Side-chain preferences of a nanobody modelled against a DUF4440 protein

Target, a DUF4440 domain-containing protein from Heligmosomidae: METFYSSGNIDKLIEYYHPDAVSVDKGRNIAYGIQGIKQMYSKYFGAYGPTKFEVTDEKYQGTEDYLVLHCRCKMESKIQGAEDVRIVSIWKKHDGKWLVYHEEYSDAT

Starting nanobody (VHH): QVQLVESGGGLVQAGGSLRLSCAASGSSFSFPIAGWYRQAPGKERELVAAIFIDGATNYADSVKGRFTISRDNAKNTVYLQMNSLKPEDTAVYYCNFIRLQKMRFPPVLEDYWGKGTPVTVSS

Folding the sequences together gives this model.
């Protein structure tokens, strides 16, 4: 089982986010901007502990400046058990770097 | 690690053609976007052409109708057919692959760049 995140990993993860980004955990939480998103991930990773995961079913649509990613993530942790989520994210190219502009998590059915 | 291997550059007369090739080596990664950029001396690096995994393409205005980008997803290879070359096309051409990094949650997009292949178009 892989250790999924540390505090240093969250700081590096947030570097992929646009300052105006919004993250939605549908039906549970909405995080606004870098500070809100960092706080959301810090809370989730603390609650889950070490987590094994698999990302599948990637689909892409977009232009040179915007990309929509759809994927599915199956997660398993000892604390929370198995979860299966769908992720939709909108990436925006800024100064030659792709940043998350919007993302949504939902339960997979 | 992903390594990008470029080929096909060189010296050509104005009006001539070149075909650039760039292959991504390493494990079997899906690359949603691949493309070519160029940088002439004293200028900023600029997009030449991009191609998405579904086949959609985008071209800089200066190359439309002359250059054609294509990809072979099975070989993780992108190609740039450059026709009707002009001296203004002289630059170092860099291939660029965008990979979805899946070893972290959430997955994120990462850029990979070739070392560049020089193209010189003489008049």
């Amino acid at each position: 089982m892989e250790t999924f995140y540390s505090s240093g990993n969250i700081d590096k993860l947030i570097e992929y986010y646009h300052p105006d980004a919004v993250s939605v955990d549908k039906g549970r939480n909405i995080a606004y901007g870098i500070q809100g998103i960092k706080q959301m991930y810090s809370k989730y990773f603390g609650a889950y502990g070490p987590t094994k995961f698999e990302v599948t079913d990637e689909k892409y649509q977009g232009t040179e400046d915007y990309l929509v990613l759809h994927c599915r993530c199956k997660m398993e942790s000892k604390i929370q058990g198995a979860e299966d989520v769908r992720i939709v994210s909108i990436w925006k190219k800024h100064d030659g770097k792709w940043l998350v502009y919007h993302e949504e998590y939902s339960d997979a059915t | 690690q992903v390594q990008l291997v470029e080929s096909g550059g060189g010296l050509v007369q104005a009006g001539g053609s070149l075909r650039l090739s760039c292959a991504a080596s390493g494990s079997s990664f899906s690359f949603p976007i691949a493309g070519w950029y160029r940088q002439a001396p004293g200028k900023e690096r600029e997009l030449v052409a991009a191609i998405f995994i579904d086949g959609a393409t985008n071209y800089a205005d200066s190359v439309k109708g002359r250059f054609t980008i294509s990809r072979d997803n099975a070989k993780n290879t992108v190609y740039l057919q450059m026709n009707s070359l002009k001296p203004e096309d002289t630059a170092v051409y860099y291939c660029n692959f965008i990979r979805l990094q899946k070893m972290r949650f959430p997955p994120v997009l990462e850029d990979y760049w070739g070392k560049g292949t020089p193209v010189t178009v003489s008049s």

The site spans target strands bearing V55, Y60, L67, L69, W91 and W98, helices bearing L13, Y16 and Y41, and an acidic loop position, E64. The binder's CDR3 covers much of this surface, while CDR1 and CDR2 lie along the stretch from Y60 to L67. Numbering is sequential along each chain, without an antibody scheme.

All structures are computed, and every effect comes from comparing predicted interfaces rather than from measurement. Mutations are always in the binder, and each mutant is made from and compared with the best so far, the working design.

1. My guess from the prediction is that F52Y with E110Y greatly weakens binding. In CDR2, F52 rests against target G62, T63 and L67; in CDR3, E110 hydrogen-bonds to target Y16. One mutation adds a hydroxyl to a snug ring and the other removes a carboxylate, but the mutant cannot be placed reliably and neither can be singled out.

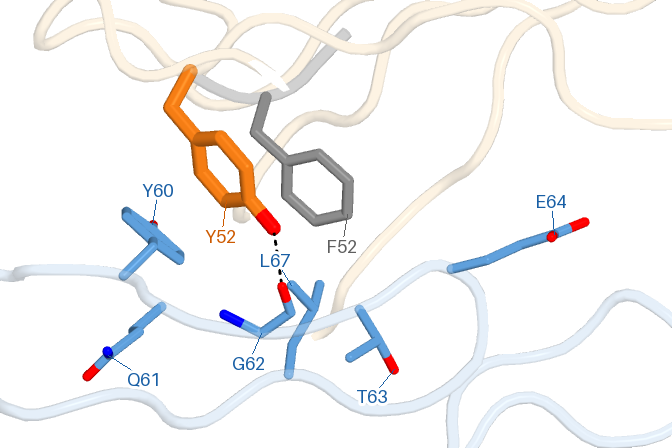
F52Y near target G62, T63 and L67, with the old side chain gray, the new one orange and target residues blue. In every panel, a dashed line is a polar contact in that particular model; the text goes by what most predictions agree on, which may be fewer bonds.

2. Modeling suggests that, upon P106A, the binder loses much of its affinity. This CDR3 proline sits against target L13 and Y41, and without it no dependable complex emerges. Alanine probably offers too little nonpolar surface and too little backbone restraint.

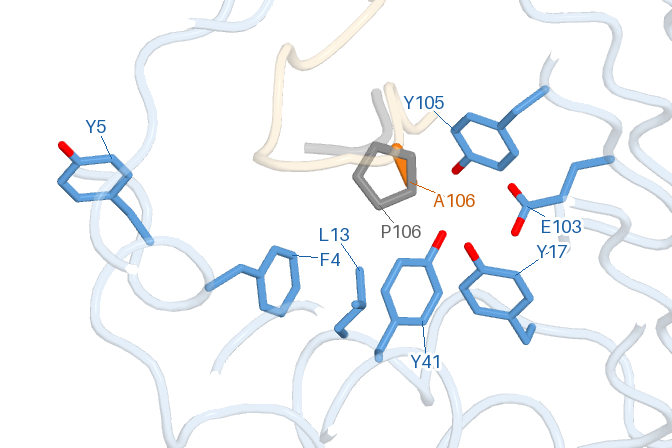
P106A beside target L13, Y17 and Y41.

3. Predicted affinity following L109F in CDR3 increases. Leucine touches target L67, W91 and W98; phenylalanine keeps the first two and reaches Y60 and L69. The larger ring seems to fill this hydrophobic patch better, although binder N58 loses its hydrogen bond to target E64. This mutant becomes the working design.

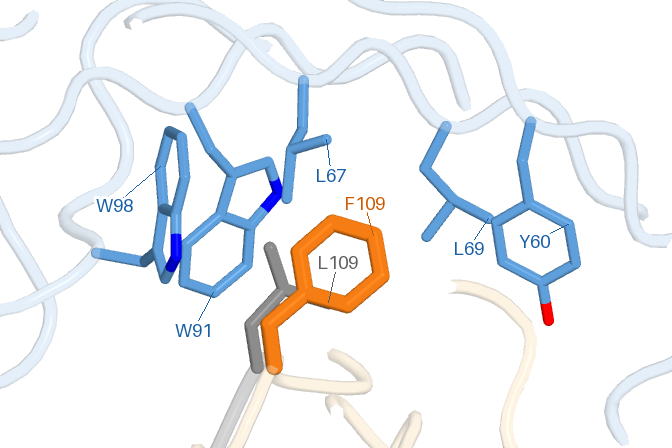
L109F among target Y60, L67, L69, W91 and W98.

4. After F52H and L100P, the binder is expected to bind far more loosely. F52 now lies along target Y60, Q61, G62 and L67, and CDR3's L100 meets target Y60 and L69. Histidine is more polar and proline restricts the backbone; either could be responsible, as the new arrangement is uncertain.

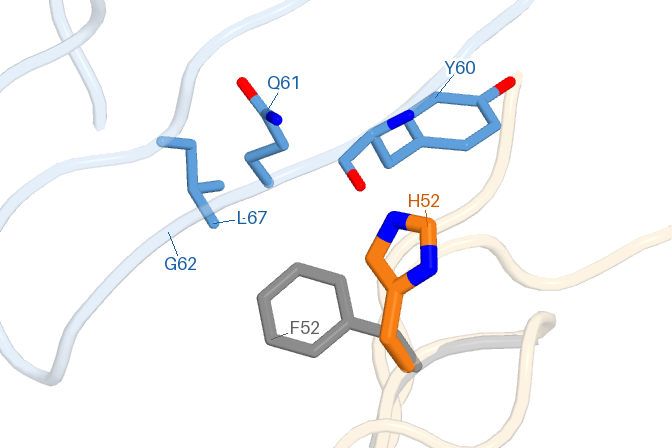
F52H, laid onto the earlier pose, beside target Y60, Q61, G62 and L67.

5. It would seem that F105M with V108E leaves predicted affinity much lower. Both lie in CDR3, F105 in a largely aromatic pocket of target F4, Y41, F53, C73 and Y105, and V108 against target Y16 and W91. No convincing complex forms. Losing a ring and putting charge against aromatics are both plausible costs.

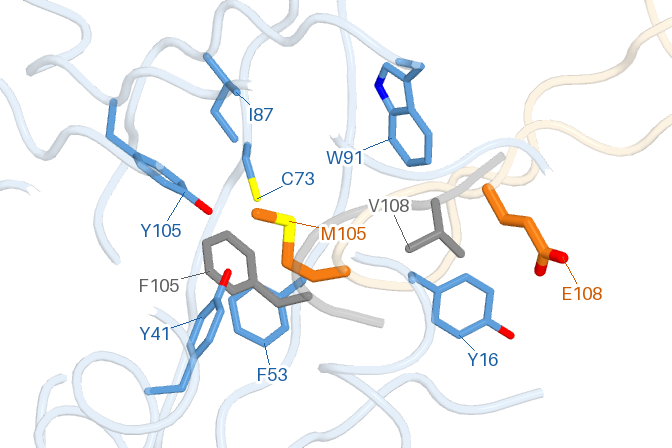
F105M and V108E with target Y16, Y41, F53, W91 and Y105.

6. F52D with P107D is likely a major setback for modelled binding. Aspartates replace both the ring beside target Y60 and L67 and the CDR3 proline touching target V55. The binder finds no settled position, perhaps because these surfaces cannot compensate for a buried charge.

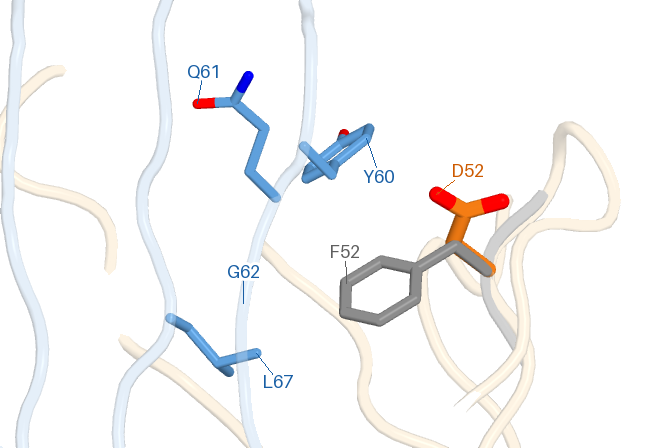
F52D, laid onto the earlier pose, near target Y60, G62 and L67.

7. My guess from the model is that F105L weakens binding. Leucine retains target Y41 and F53 but gives up F4, C73 and Y105, and a new backbone hydrogen bond from binder M103 to target T3 does not offset this. The pocket appears to need more than a small aliphatic group.

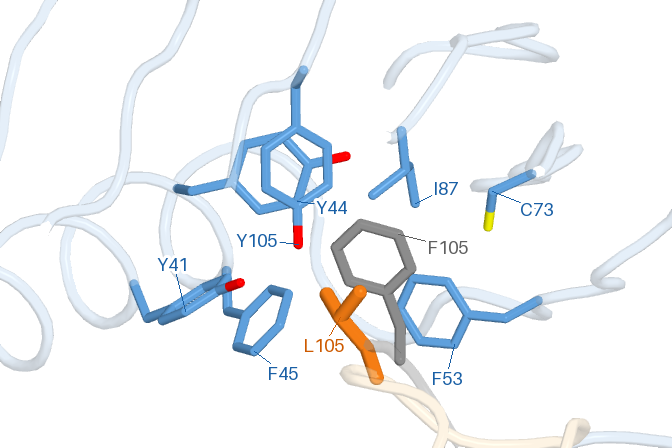
F105L among target Y41, F53, C73 and Y105.

8. Modeling suggests that P32R with V108I costs the binder a great deal of affinity. P32 in CDR1 leans on target Y60, and V108 on target Y16 and W91. Arginine brings length and charge, isoleucine only one more carbon, but without a trustworthy structure the cause stays open.

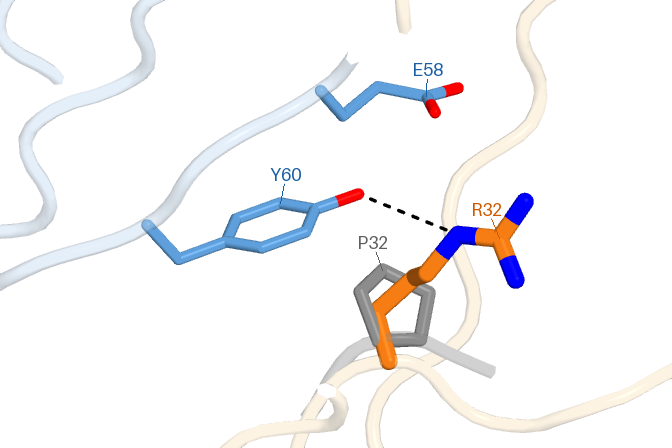
P32R near target E58 and Y60.

9. Predicted affinity following I98P and F105L falls steeply, and the binding mode becomes unclear. I98, early in CDR3, contacts target L67 and W98. Since F105L alone causes a milder loss, proline probably adds to the damage, perhaps by distorting the base of the loop.

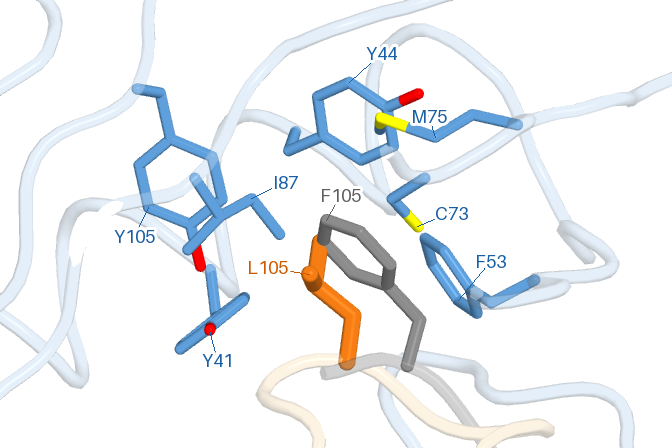
F105L with target Y41, F53, C73, I87 and Y105.

10. After D54N and N58L in CDR2, the binder is expected to bind much more tightly. Position 54 goes from having no consistent contact to grazing target Y60, while position 58 trades a hydrogen bond to the target G62 backbone for nonpolar contact with T63. Binder K102 also gains a backbone hydrogen bond with target V55. Removing a charge or adding hydrophobic surface could explain the gain, and both mutations enter the working design.

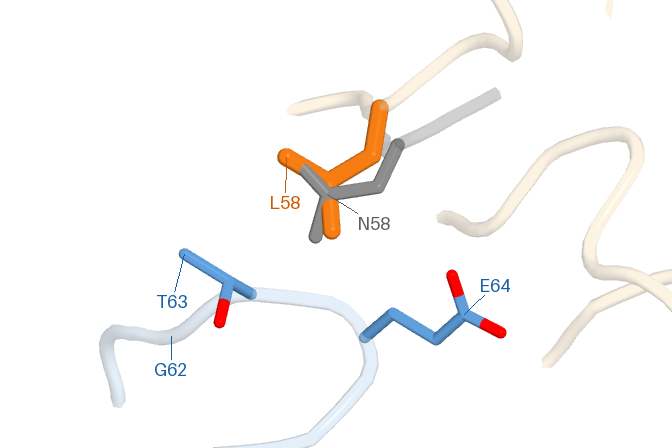
N58L beside target G62, T63 and E64.

11. It would seem that the reversion F109L leaves modelled affinity far lower. Phenylalanine here spans target Y60, L67, L69, W91 and W98, whereas leucine reaches only L67 and W91. Binder K102 also loses its backbone bond to target V55, suggesting that the ring helps seat the whole loop.

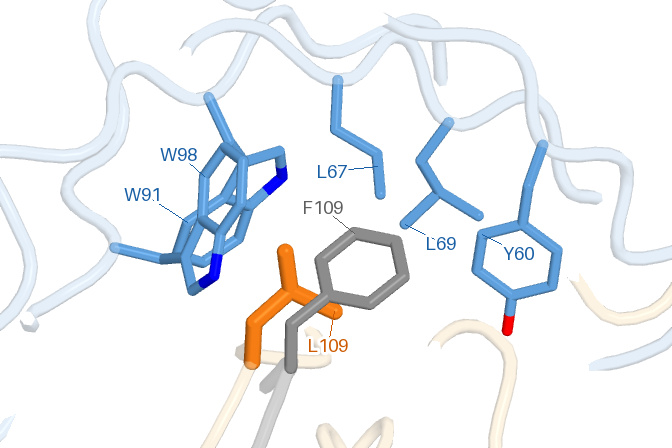
F109L among target Y60, L67, L69, W91 and W98.

12. K102Q with P106G in CDR3 is likely a severe setback for predicted binding. The binder shifts: K102's salt bridge to target E58 and backbone bond to V55 give way to glutamine hydrogen bonds with target E103 and Y105. Glycine only brushes the surface around target L13 that proline occupied. Lost charge pairing and a looser loop may both contribute.

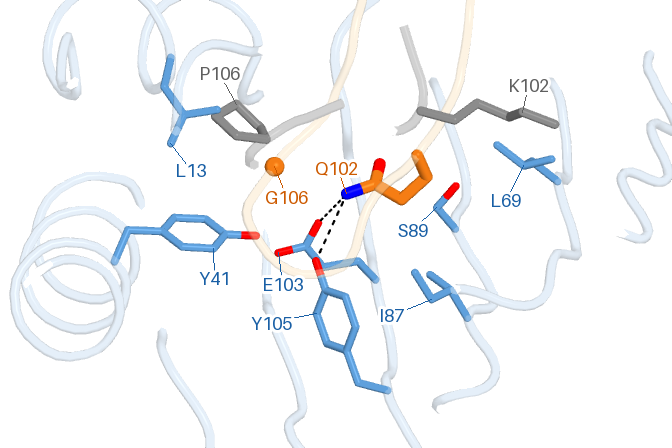
K102Q and P106G, with the old binder laid onto the new pose, near target L13, Y41, E103 and Y105.

13. My guess from the prediction is that L58D with R104D sharply weakens binding. Position 58 exchanges its contact with target T63 for a negative charge near target E64, a probable repulsion. In CDR3, R104 lies against and hydrogen-bonds to target Y16, whereas aspartate bonds to target S7 instead. Their separate shares are unknown.

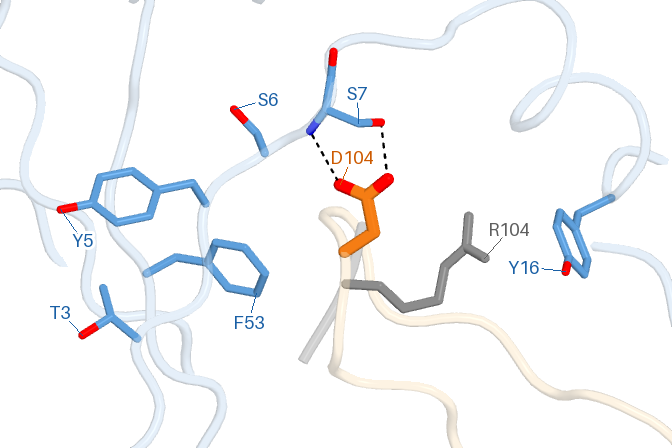
R104D with target Y5, S7 and Y16.

14. Modeling suggests that, upon L100G and R104Y, the binder loses affinity heavily. Glycine removes the side chain touching target Y60 and L69, and tyrosine replaces the arginine bonded to target Y16. The resulting complex is too uncertain to show which matters.

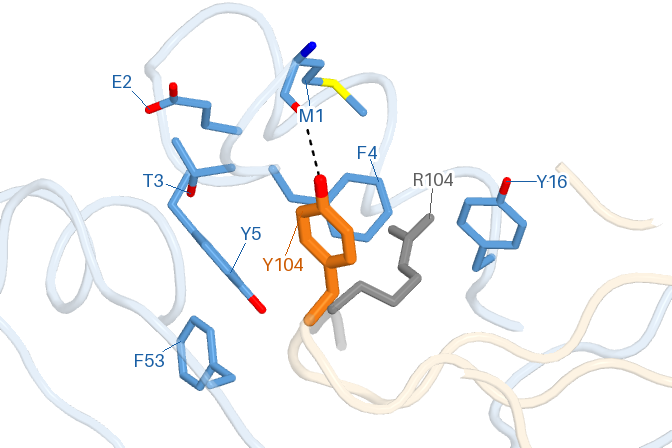
R104Y near target Y5, Y16 and F53.

15. Predicted affinity following I33R and R104Y increases. In CDR1, arginine swaps isoleucine's contact with target L67 for a hydrogen bond to the target T63 backbone, while Y104 lies against target K12 and Y16. Either may help, and both join the working design. Tyrosine's fit here points to L100G as the likelier problem in the previous mutant.

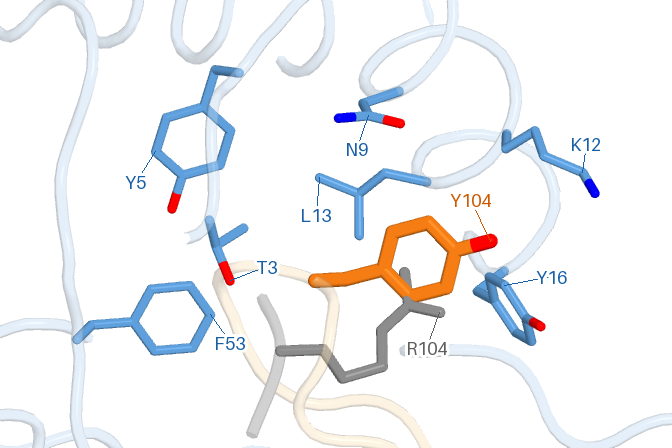
R104Y beside target K12, L13 and Y16.

16. After P106V, the binder is expected to bind more loosely. Valine touches the same target L13, Y41 and Y105 as proline, so these contacts do not explain the loss. Neighboring F105 loses target C73 and I87 while gaining Y41, hinting that proline's rigidity positions the loop, as the alanine and glycine mutants also suggest.

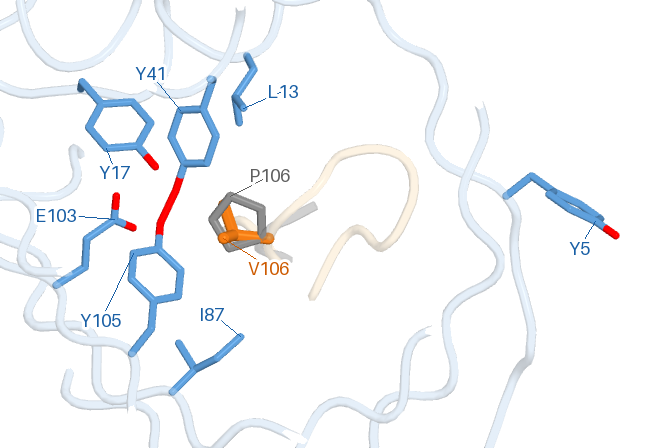
P106V among target L13, Y41 and Y105.

17. It would seem that L100P leaves predicted affinity far lower. Proline makes no lasting contact where leucine met target Y60 and L69, and the bonds from binder K102 to target E58 and from binder Y37 to target K93 disappear. Like glycine, proline presumably lacks the reach, and it may also reshape the loop.

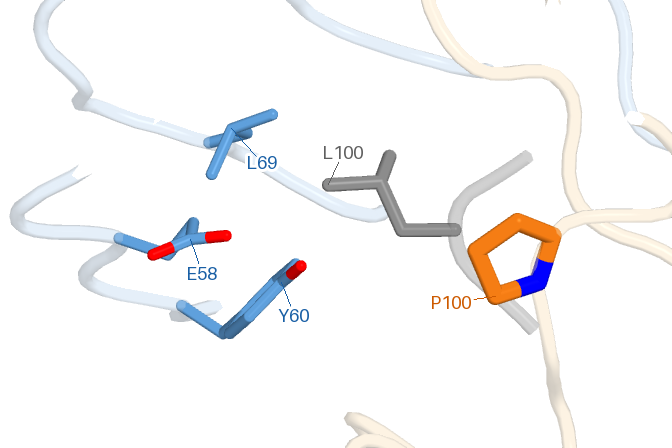
L100P near target E58, Y60 and L69.

The best design overall is mutant 15, which carries I33R, D54N, N58L, R104Y and L109F. It is predicted to bind far better than the starting nanobody, with a confidently modelled interface.

Final sequence: QVQLVESGGGLVQAGGSLRLSCAASGSSFSFPRAGWYRQAPGKERELVAAIFINGATLYADSVKGRFTISRDNAKNTVYLQMNSLKPEDTAVYYCNFIRLQKMYFPPVFEDYWGKGTPVTVSS

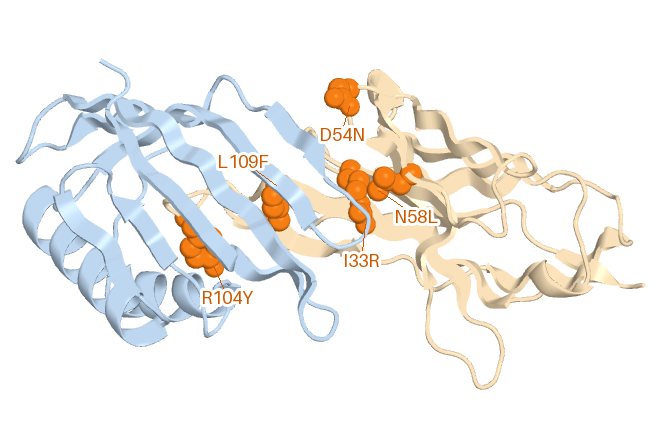
The final complex, with the target pale blue, the binder pale orange and side chains that differ from the start as orange spheres.

The predictions favor a well-shaped, largely hydrophobic CDR3. Single mutations give the firmest guidance: phenylalanine at binder position 109 for target Y60, L67, L69 and W91; phenylalanine at 105 for the pocket around target F53, C73 and Y105; leucine at 100 for target Y60 and L69; and proline at 106 against target L13 and Y41.

Paired mutations more tentatively favor keeping the binder's nonpolar P32, F52, I98, P107 and V108, with K102 paired to target E58 and E110 bonded to target Y16. Binder N54 with L58, and R33 with Y104, are supported only as pairs. The predictions discourage smaller side chains at binder positions 100, 105, 106 and 109, and new prolines at 98 or 100. With less certainty, they also disfavor polar replacements for F52 and acidic groups facing hydrophobic surfaces or target E64.